Engineer: The target is a TY-Chap N-terminal domain-containing protein from Serinicoccus, possibly just one domain of it: MDDIAWTRTREELTAEIGALGDDESLLLAEPDPPGAIGRYVQVSRLGDDLLCECVSAAYADLSPEQTAALQRAGWSDPDRQPRGATSENHVFWGRVEDAAASAAMLVAALQALGTGIPDDGWTWQRVR

The starting design is a 79-residue minibinder: QDFLEERLRLFRIMRRQFRFQFWIEMRVVKKQFEDNDGGNNEEFEKKLEELLERFEKKREEMEEIYKELKDEMKKEEKQ

This is the structural model for those sequences.
């Protein structure tokens, strides 16, 4: 039952990533809880590459177990970002030609964070 | 040539992250002080000033990289 909903989410993300233009981003975020921002993932198209990001403990209340789960899923730690990076998020580099692989990594991030299935309260935002 | 392409790629990453991350971090600061009455919170103003200073430094770094890229492109056009 939860596997069907996660498959639907993955398929929706694959389609949204496939529709991204160059230099466009997609944000998928929980509603903001009291006193904090909602946890989120995002993906930006940079030519033939996809820059995927997942919120980190720098910005949201993540446990060490959740951070470890992201690492096990293949997300890079924020301190592994290139010099000059503005974001302290976890990152994953994907390819536009394999949008499904990036979508799977975004789902894996949400699962590692324990957010539950995205629903109508979540924000799906495309940004130029 | 490959070096120039890699520098362009890094610049695009920095610019994309800069726009999103500034907005996100502004929201984090605002959420931390959501229940304050405003005007008299020295801690809020200090955190905001620290955020603005960090992003101004990043903006300056991006401008330096962009300037270097423009200069390198001119050199390659002259051959």

How does it sit?

Analyst: Every structure and outcome here is computed, and none is measured. The binder's first helix lies across the target's strands and neighbouring loops, while its second helix reaches the loop around target Thr86. Each step mutates the template, meaning the best design so far.

Engineer: The first step changes binder arginine 15 to serine. The arginine only grazes target Asp23.

Analyst: The predicted effect is negative, and the binder has no reliable placement. So faint a contact hardly explains that, though serine may weaken the helix.

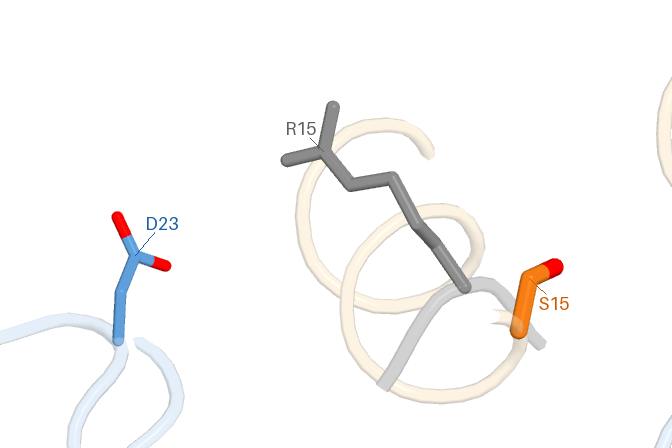
Arginine 15 to serine beside target Asp23, with the old side chain gray, the new one orange and target residues blue. Here and below, any dashes link polar atoms that lie close in one sampled model; some don't hold up in repeat predictions, and the text doesn't count them.

Engineer: What about methionine 14 to glutamine? The methionine brushes target Gly84 and Thr86.

Analyst: The prediction is essentially unchanged, so the template stays. Glutamine hydrogen-bonds to the Gly84 backbone and rests on Thr86, but binder Gln17 and Gln21 lose contacts, perhaps cancelling the gain.

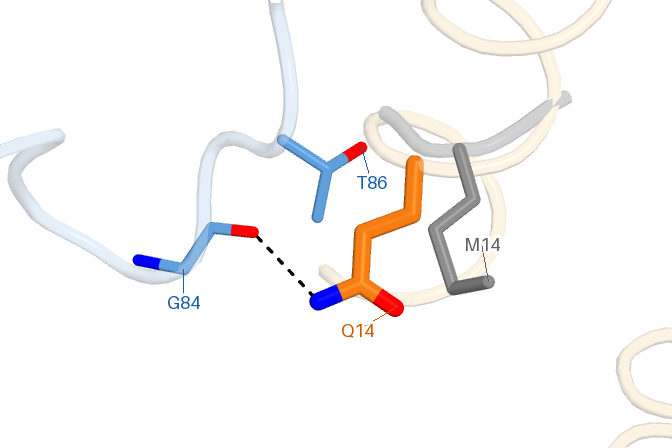
Methionine 14 to glutamine, with target Gly84 and Thr86.

Engineer: Next is glutamine 21 to aspartate. The glutamine hydrogen-bonds to target Tyr59 and lies against it, Thr86 and Ser87.

Analyst: That has a negative predicted effect, with no dependable pose. Aspartate may be too short for Tyr59, and its charge may clash with nearby target Glu53.

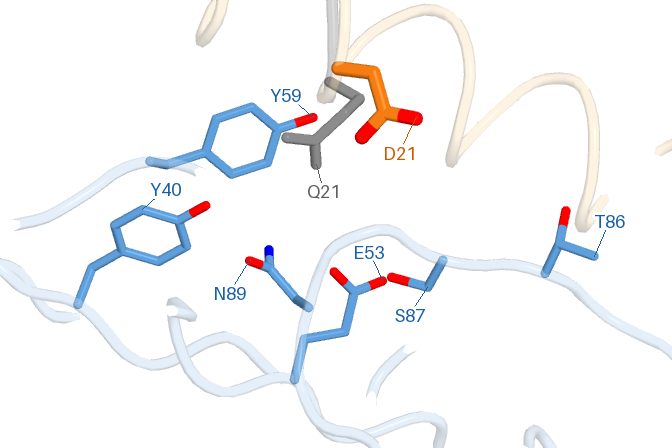
Glutamine 21 to aspartate, with target residues including Glu53, Tyr59 and Ser87.

Engineer: Now isoleucine 13 to leucine, glutamine 17 to valine and lysine 31 to asparagine together. On the target, Ile13 touches Trp93, Gln17 hydrogen-bonds to Glu53, Gln81 and the Thr86 backbone, and Lys31 pairs with Asp32.

Analyst: Together their predicted effect is negative, and the docking becomes uncertain. Lost polar bonds could be responsible, but no single mutation can be blamed.

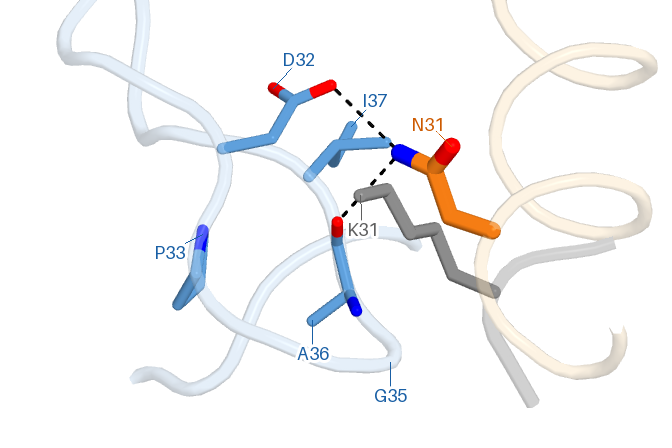
Lysine 31 to asparagine, with target Asp32, Gly35, Ala36 and Ile37.

Engineer: And arginine 12 to lysine, phenylalanine 18 to isoleucine and glutamate 25 to leucine? Arg12 forms salt bridges with target Asp22 and Asp23, Phe18 skims target Thr86, and Glu25 hydrogen-bonds to target Tyr59.

Analyst: The effect is predicted to be negative, without a trustworthy pose. Leucine cannot keep the Tyr59 bond, though that is only one possible cause.

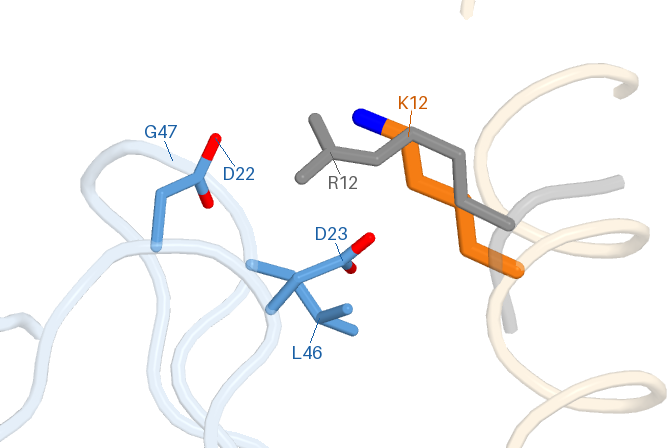
Arginine 12 to lysine, with target Asp22, Asp23 and Leu46.

Engineer: What does glutamine 17 to valine do alone? Besides its hydrogen bonds, the glutamine leans on target Ser87.

Analyst: Its predicted effect is negative, and no clear binding mode emerges. This template presumably relies on hydrogen bonds that valine's side chain cannot make.

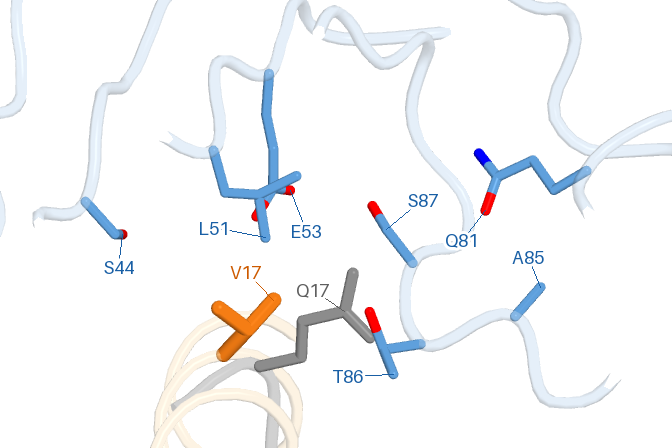
Glutamine 17 to valine, with target residues including Glu53, Gln81 and Thr86.

Engineer: Then glutamine 17 to tyrosine, replacing those same contacts?

Analyst: The predicted effect is negative here too, with the placement unresolved. Tyrosine can hydrogen-bond, but its rigid ring probably cannot reproduce glutamine's geometry.

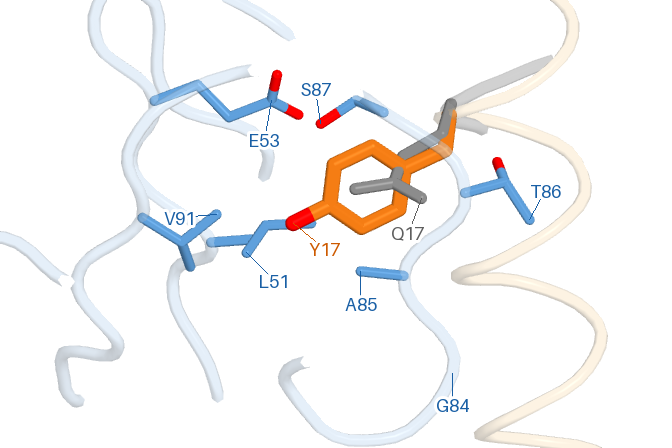
Glutamine 17 to tyrosine, with target residues including Leu51, Glu53 and Thr86.

Engineer: Isoleucine 24 rests against target Tyr40. What follows from isoleucine 24 to proline?

Analyst: A negative predicted effect, and no convincing complex. Proline lacks a backbone amide hydrogen, so it likely disrupts the main binding helix.

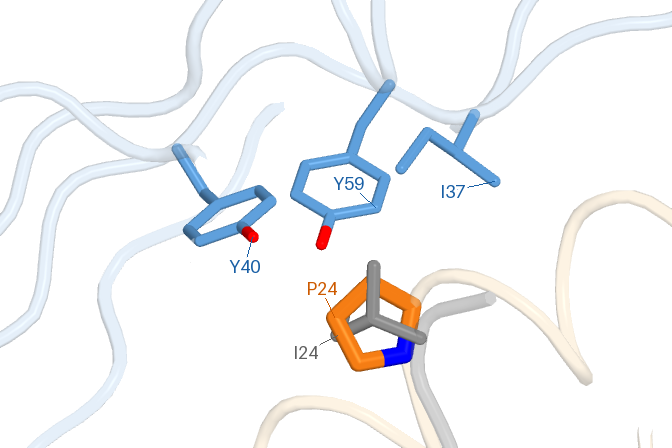
Isoleucine 24 to proline, with target Ile37, Tyr40 and Tyr59.

Engineer: Consider phenylalanine 20 to tyrosine, valine 28 to tyrosine and glutamate 61 to histidine. Phe20 covers target Ser25 and Val127, Val28 meets target Ile37, and Glu61 has no lasting partner.

Analyst: The combined effect is negative in the prediction, leaving the pose in doubt. Either tyrosine might crowd the interface, but the mutations cannot be separated.

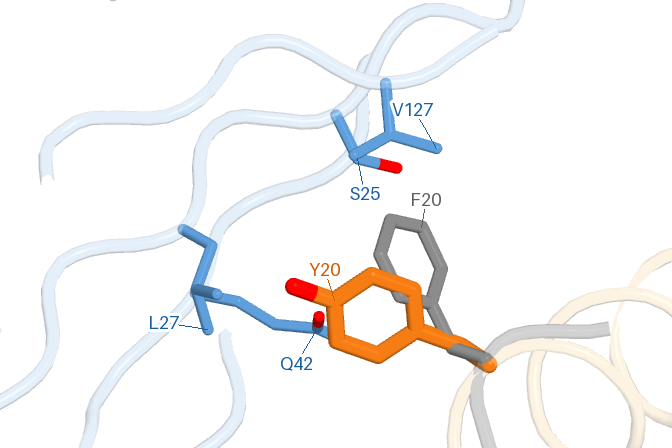
Phenylalanine 20 to tyrosine, with target Ser25, Leu27, Gln42 and Val127.

Engineer: How about glutamate 6 to arginine, leucine 10 to arginine and isoleucine 13 to leucine? Glu6 makes no consistent contact, Leu10 grazes target Pro82, and Ile13 touches target Trp93.

Analyst: The predicted effect is strongly positive, and all three enter the template. Arg6 stays free, Arg10 lies against Trp93, and Leu13 nestles among target Ser44, Arg45, Leu46, Asp49, Leu51 and Trp93. Binder Arg12 loses its salt bridges, and binder Gln17 its bond to target Glu53.

Leucine may fill this partly hydrophobic patch better, and the added positive charge may suit an acidic target. Neither is isolated, and leucine also featured in an earlier combination with a negative effect.

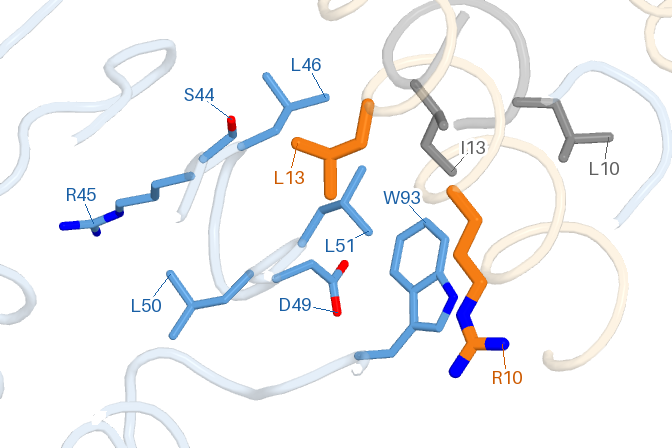
Isoleucine 13 to leucine and leucine 10 to arginine, with target residues including Leu46, Leu51 and Trp93.

Engineer: Next comes phenylalanine 18 to leucine. The ring now sits against target Thr86.

Analyst: This step has a positive predicted effect and is carried forward. Leucine keeps that contact, while binder Leu13 reaches target Leu50 and binder Gln17 gains a hydrogen bond to target Ser25. The smaller side chain may let the helix settle better.

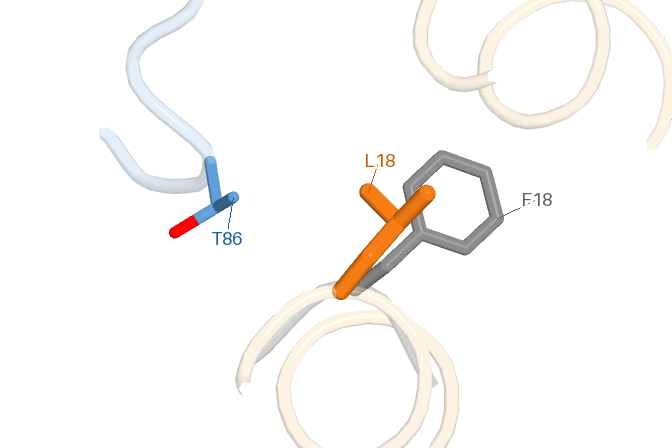
Phenylalanine 18 to leucine, with target Thr86.

Engineer: And leucine 18 to methionine, glutamine 21 to tyrosine and valine 28 to lysine? The old residues contact target Thr86, Tyr59 and Ile37, respectively.

Analyst: The predicted effect is strongly negative, with no credible docking. A bulky ring at 21 or a charge against hydrophobic Ile37 could be responsible.

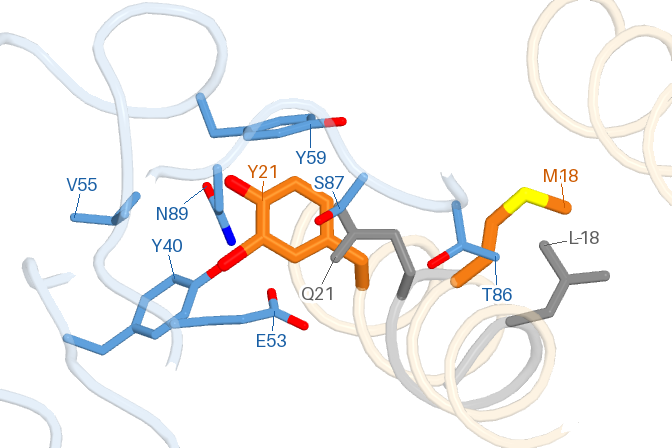
Glutamine 21 to tyrosine and leucine 18 to methionine, with target residues including Tyr59, Thr86 and Ser87.

Engineer: What of methionine 14 to glutamine on this template, where the methionine touches target Trp93?

Analyst: The predicted effect is neutral, and methionine stays. Glutamine makes the same contact, suggesting that either long, flexible side chain will serve.

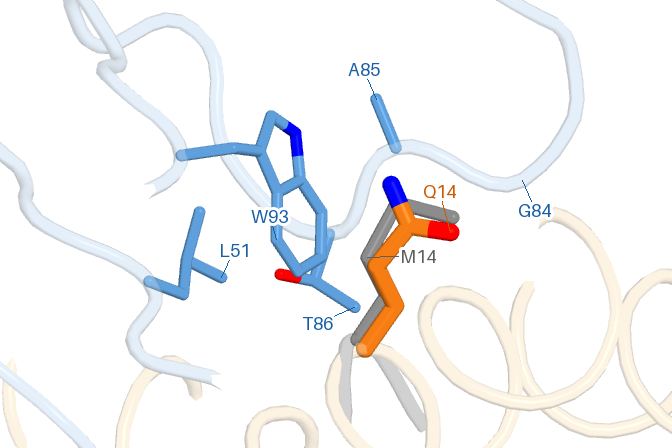
Methionine 14 to glutamine, with target residues including Thr86 and Trp93.

Engineer: Now leucine 13 to tyrosine. The leucine sits among target Ser44, Leu46, Asp49, Leu50, Leu51 and Trp93.

Analyst: It comes out negative in the prediction. Tyrosine hydrogen-bonds to target Glu53 and Thr86 but loses Asp49, Leu50 and Trp93. Binder Arg9 also loses its salt bridge to Asp49, and binder Arg10 leaves Trp93. The new bonds apparently cannot repay the disturbed packing.

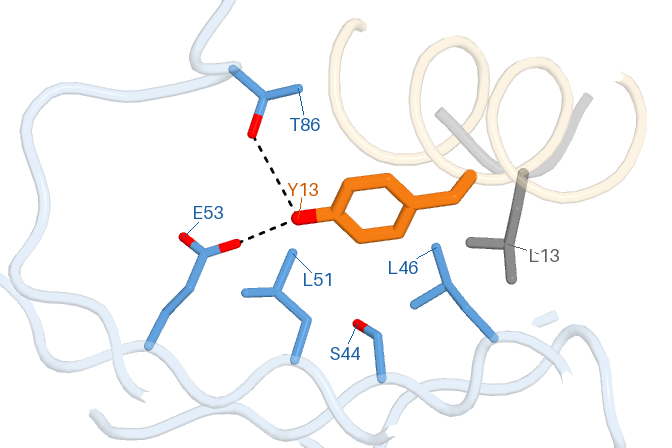
Leucine 13 to tyrosine, with the old binder laid onto the new pose beside target Ser44, Leu46, Leu51, Glu53 and Thr86.

Engineer: In the second helix, glutamate 61 brushes target Arg83 and Gly84. What about glutamate 61 to proline?

Analyst: The prediction shows a large negative effect. Proline only grazes Gly84, and contacts shift along the first helix. It probably distorts the second helix, which supports the first.

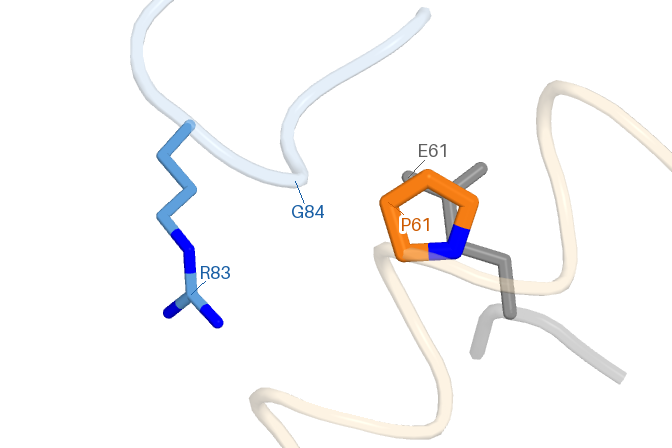
Glutamate 61 to proline, with target Arg83 and Gly84.

Engineer: And methionine 62 to threonine? The methionine rests on target Thr86.

Analyst: Its predicted effect is negative. Threonine keeps no stable target contact, likely because it is too short, and it also suits helices less well.

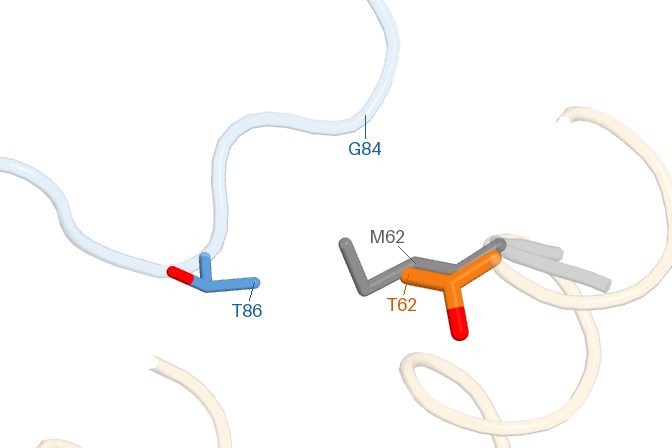
Methionine 62 to threonine, with target Gly84 and Thr86.

Engineer: What does glutamine 17 to valine do here? The glutamine now hydrogen-bonds to target Ser25 and Ser44.

Analyst: This time the predicted effect is positive, and valine joins the template. It packs against target Thr86, while binder Phe20 gains target Ser25 and binder Trp23 gains target Leu27. The reversal plausibly reflects its surroundings: with the intervening mutations in place and the Glu53 bond already gone, close packing may matter more than glutamine's polarity.

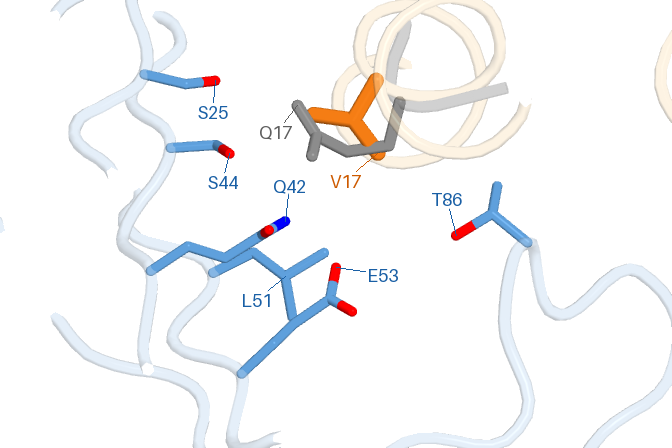
Glutamine 17 to valine, with target residues including Ser25, Ser44 and Thr86.

Engineer: What about glycine 38 to tyrosine? This binder loop residue has no regular target contact.

Analyst: The prediction hardly moves, so glycine stays. Tyrosine finds no partner either, presumably being too far from the target.

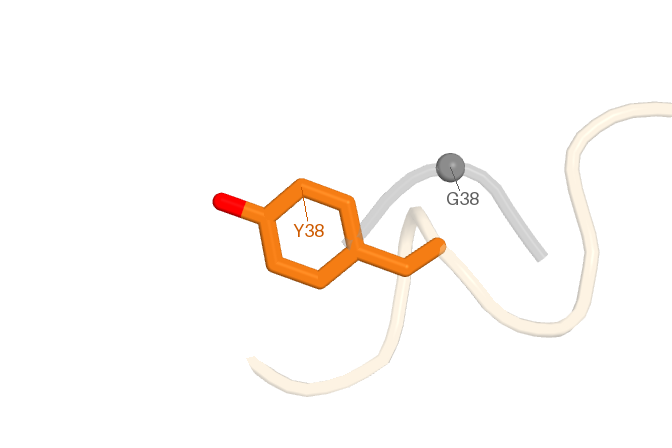
Glycine 38 to tyrosine, with no target residue close enough to be drawn.

Engineer: Which design is best overall?

Analyst: The template carrying Arg6, Arg10, Leu13, Val17 and Leu18. It is predicted to be far better than the start, with a confidently modelled interface. Its sequence is: QDFLERRLRRFRLMRRVLRFQFWIEMRVVKKQFEDNDGGNNEEFEKKLEELLERFEKKREEMEEIYKELKDEMKKEEKQ

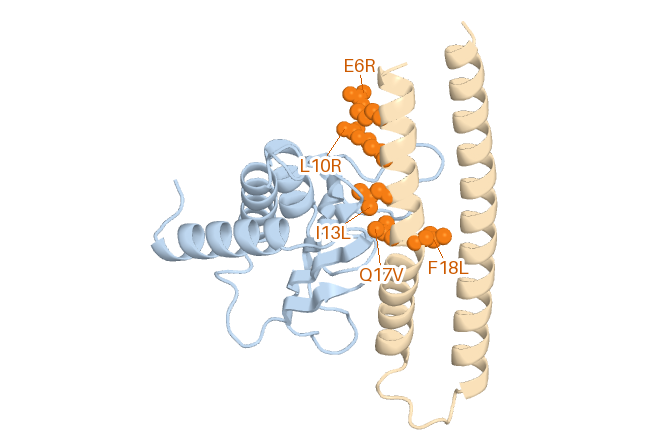
The final complex, with the target pale blue, the binder pale orange and side chains that differ from the start as orange spheres.

Engineer: What does this target want from a binder?

Analyst: The predictions favor a helix with a hydrophobic middle and polar contacts along its length. Binder position 13 takes leucine rather than tyrosine against target Leu46, Leu51 and Trp93, with Arg10 alongside. Target Thr86 suits nonpolar Leu18 and Met62, plus Val17 once its surroundings have changed. Position 14 accepts methionine or glutamine.

Binder Phe20, Ile24 and Val28 cover target Val127, Tyr40 and Ile37, while binder Gln21 and Glu25 hydrogen-bond to target Tyr59. Basic side chains meet the target's aspartates: Arg9 with Asp49, Arg16 with Asp23, and Arg27 and Lys31 with Asp32. Many of these roles rest on modelled contacts rather than individual mutations.

The predictions argue against proline in either helix, serine at 15, aspartate at 21, threonine at 62 and, at least in the starting design, tyrosine at 17.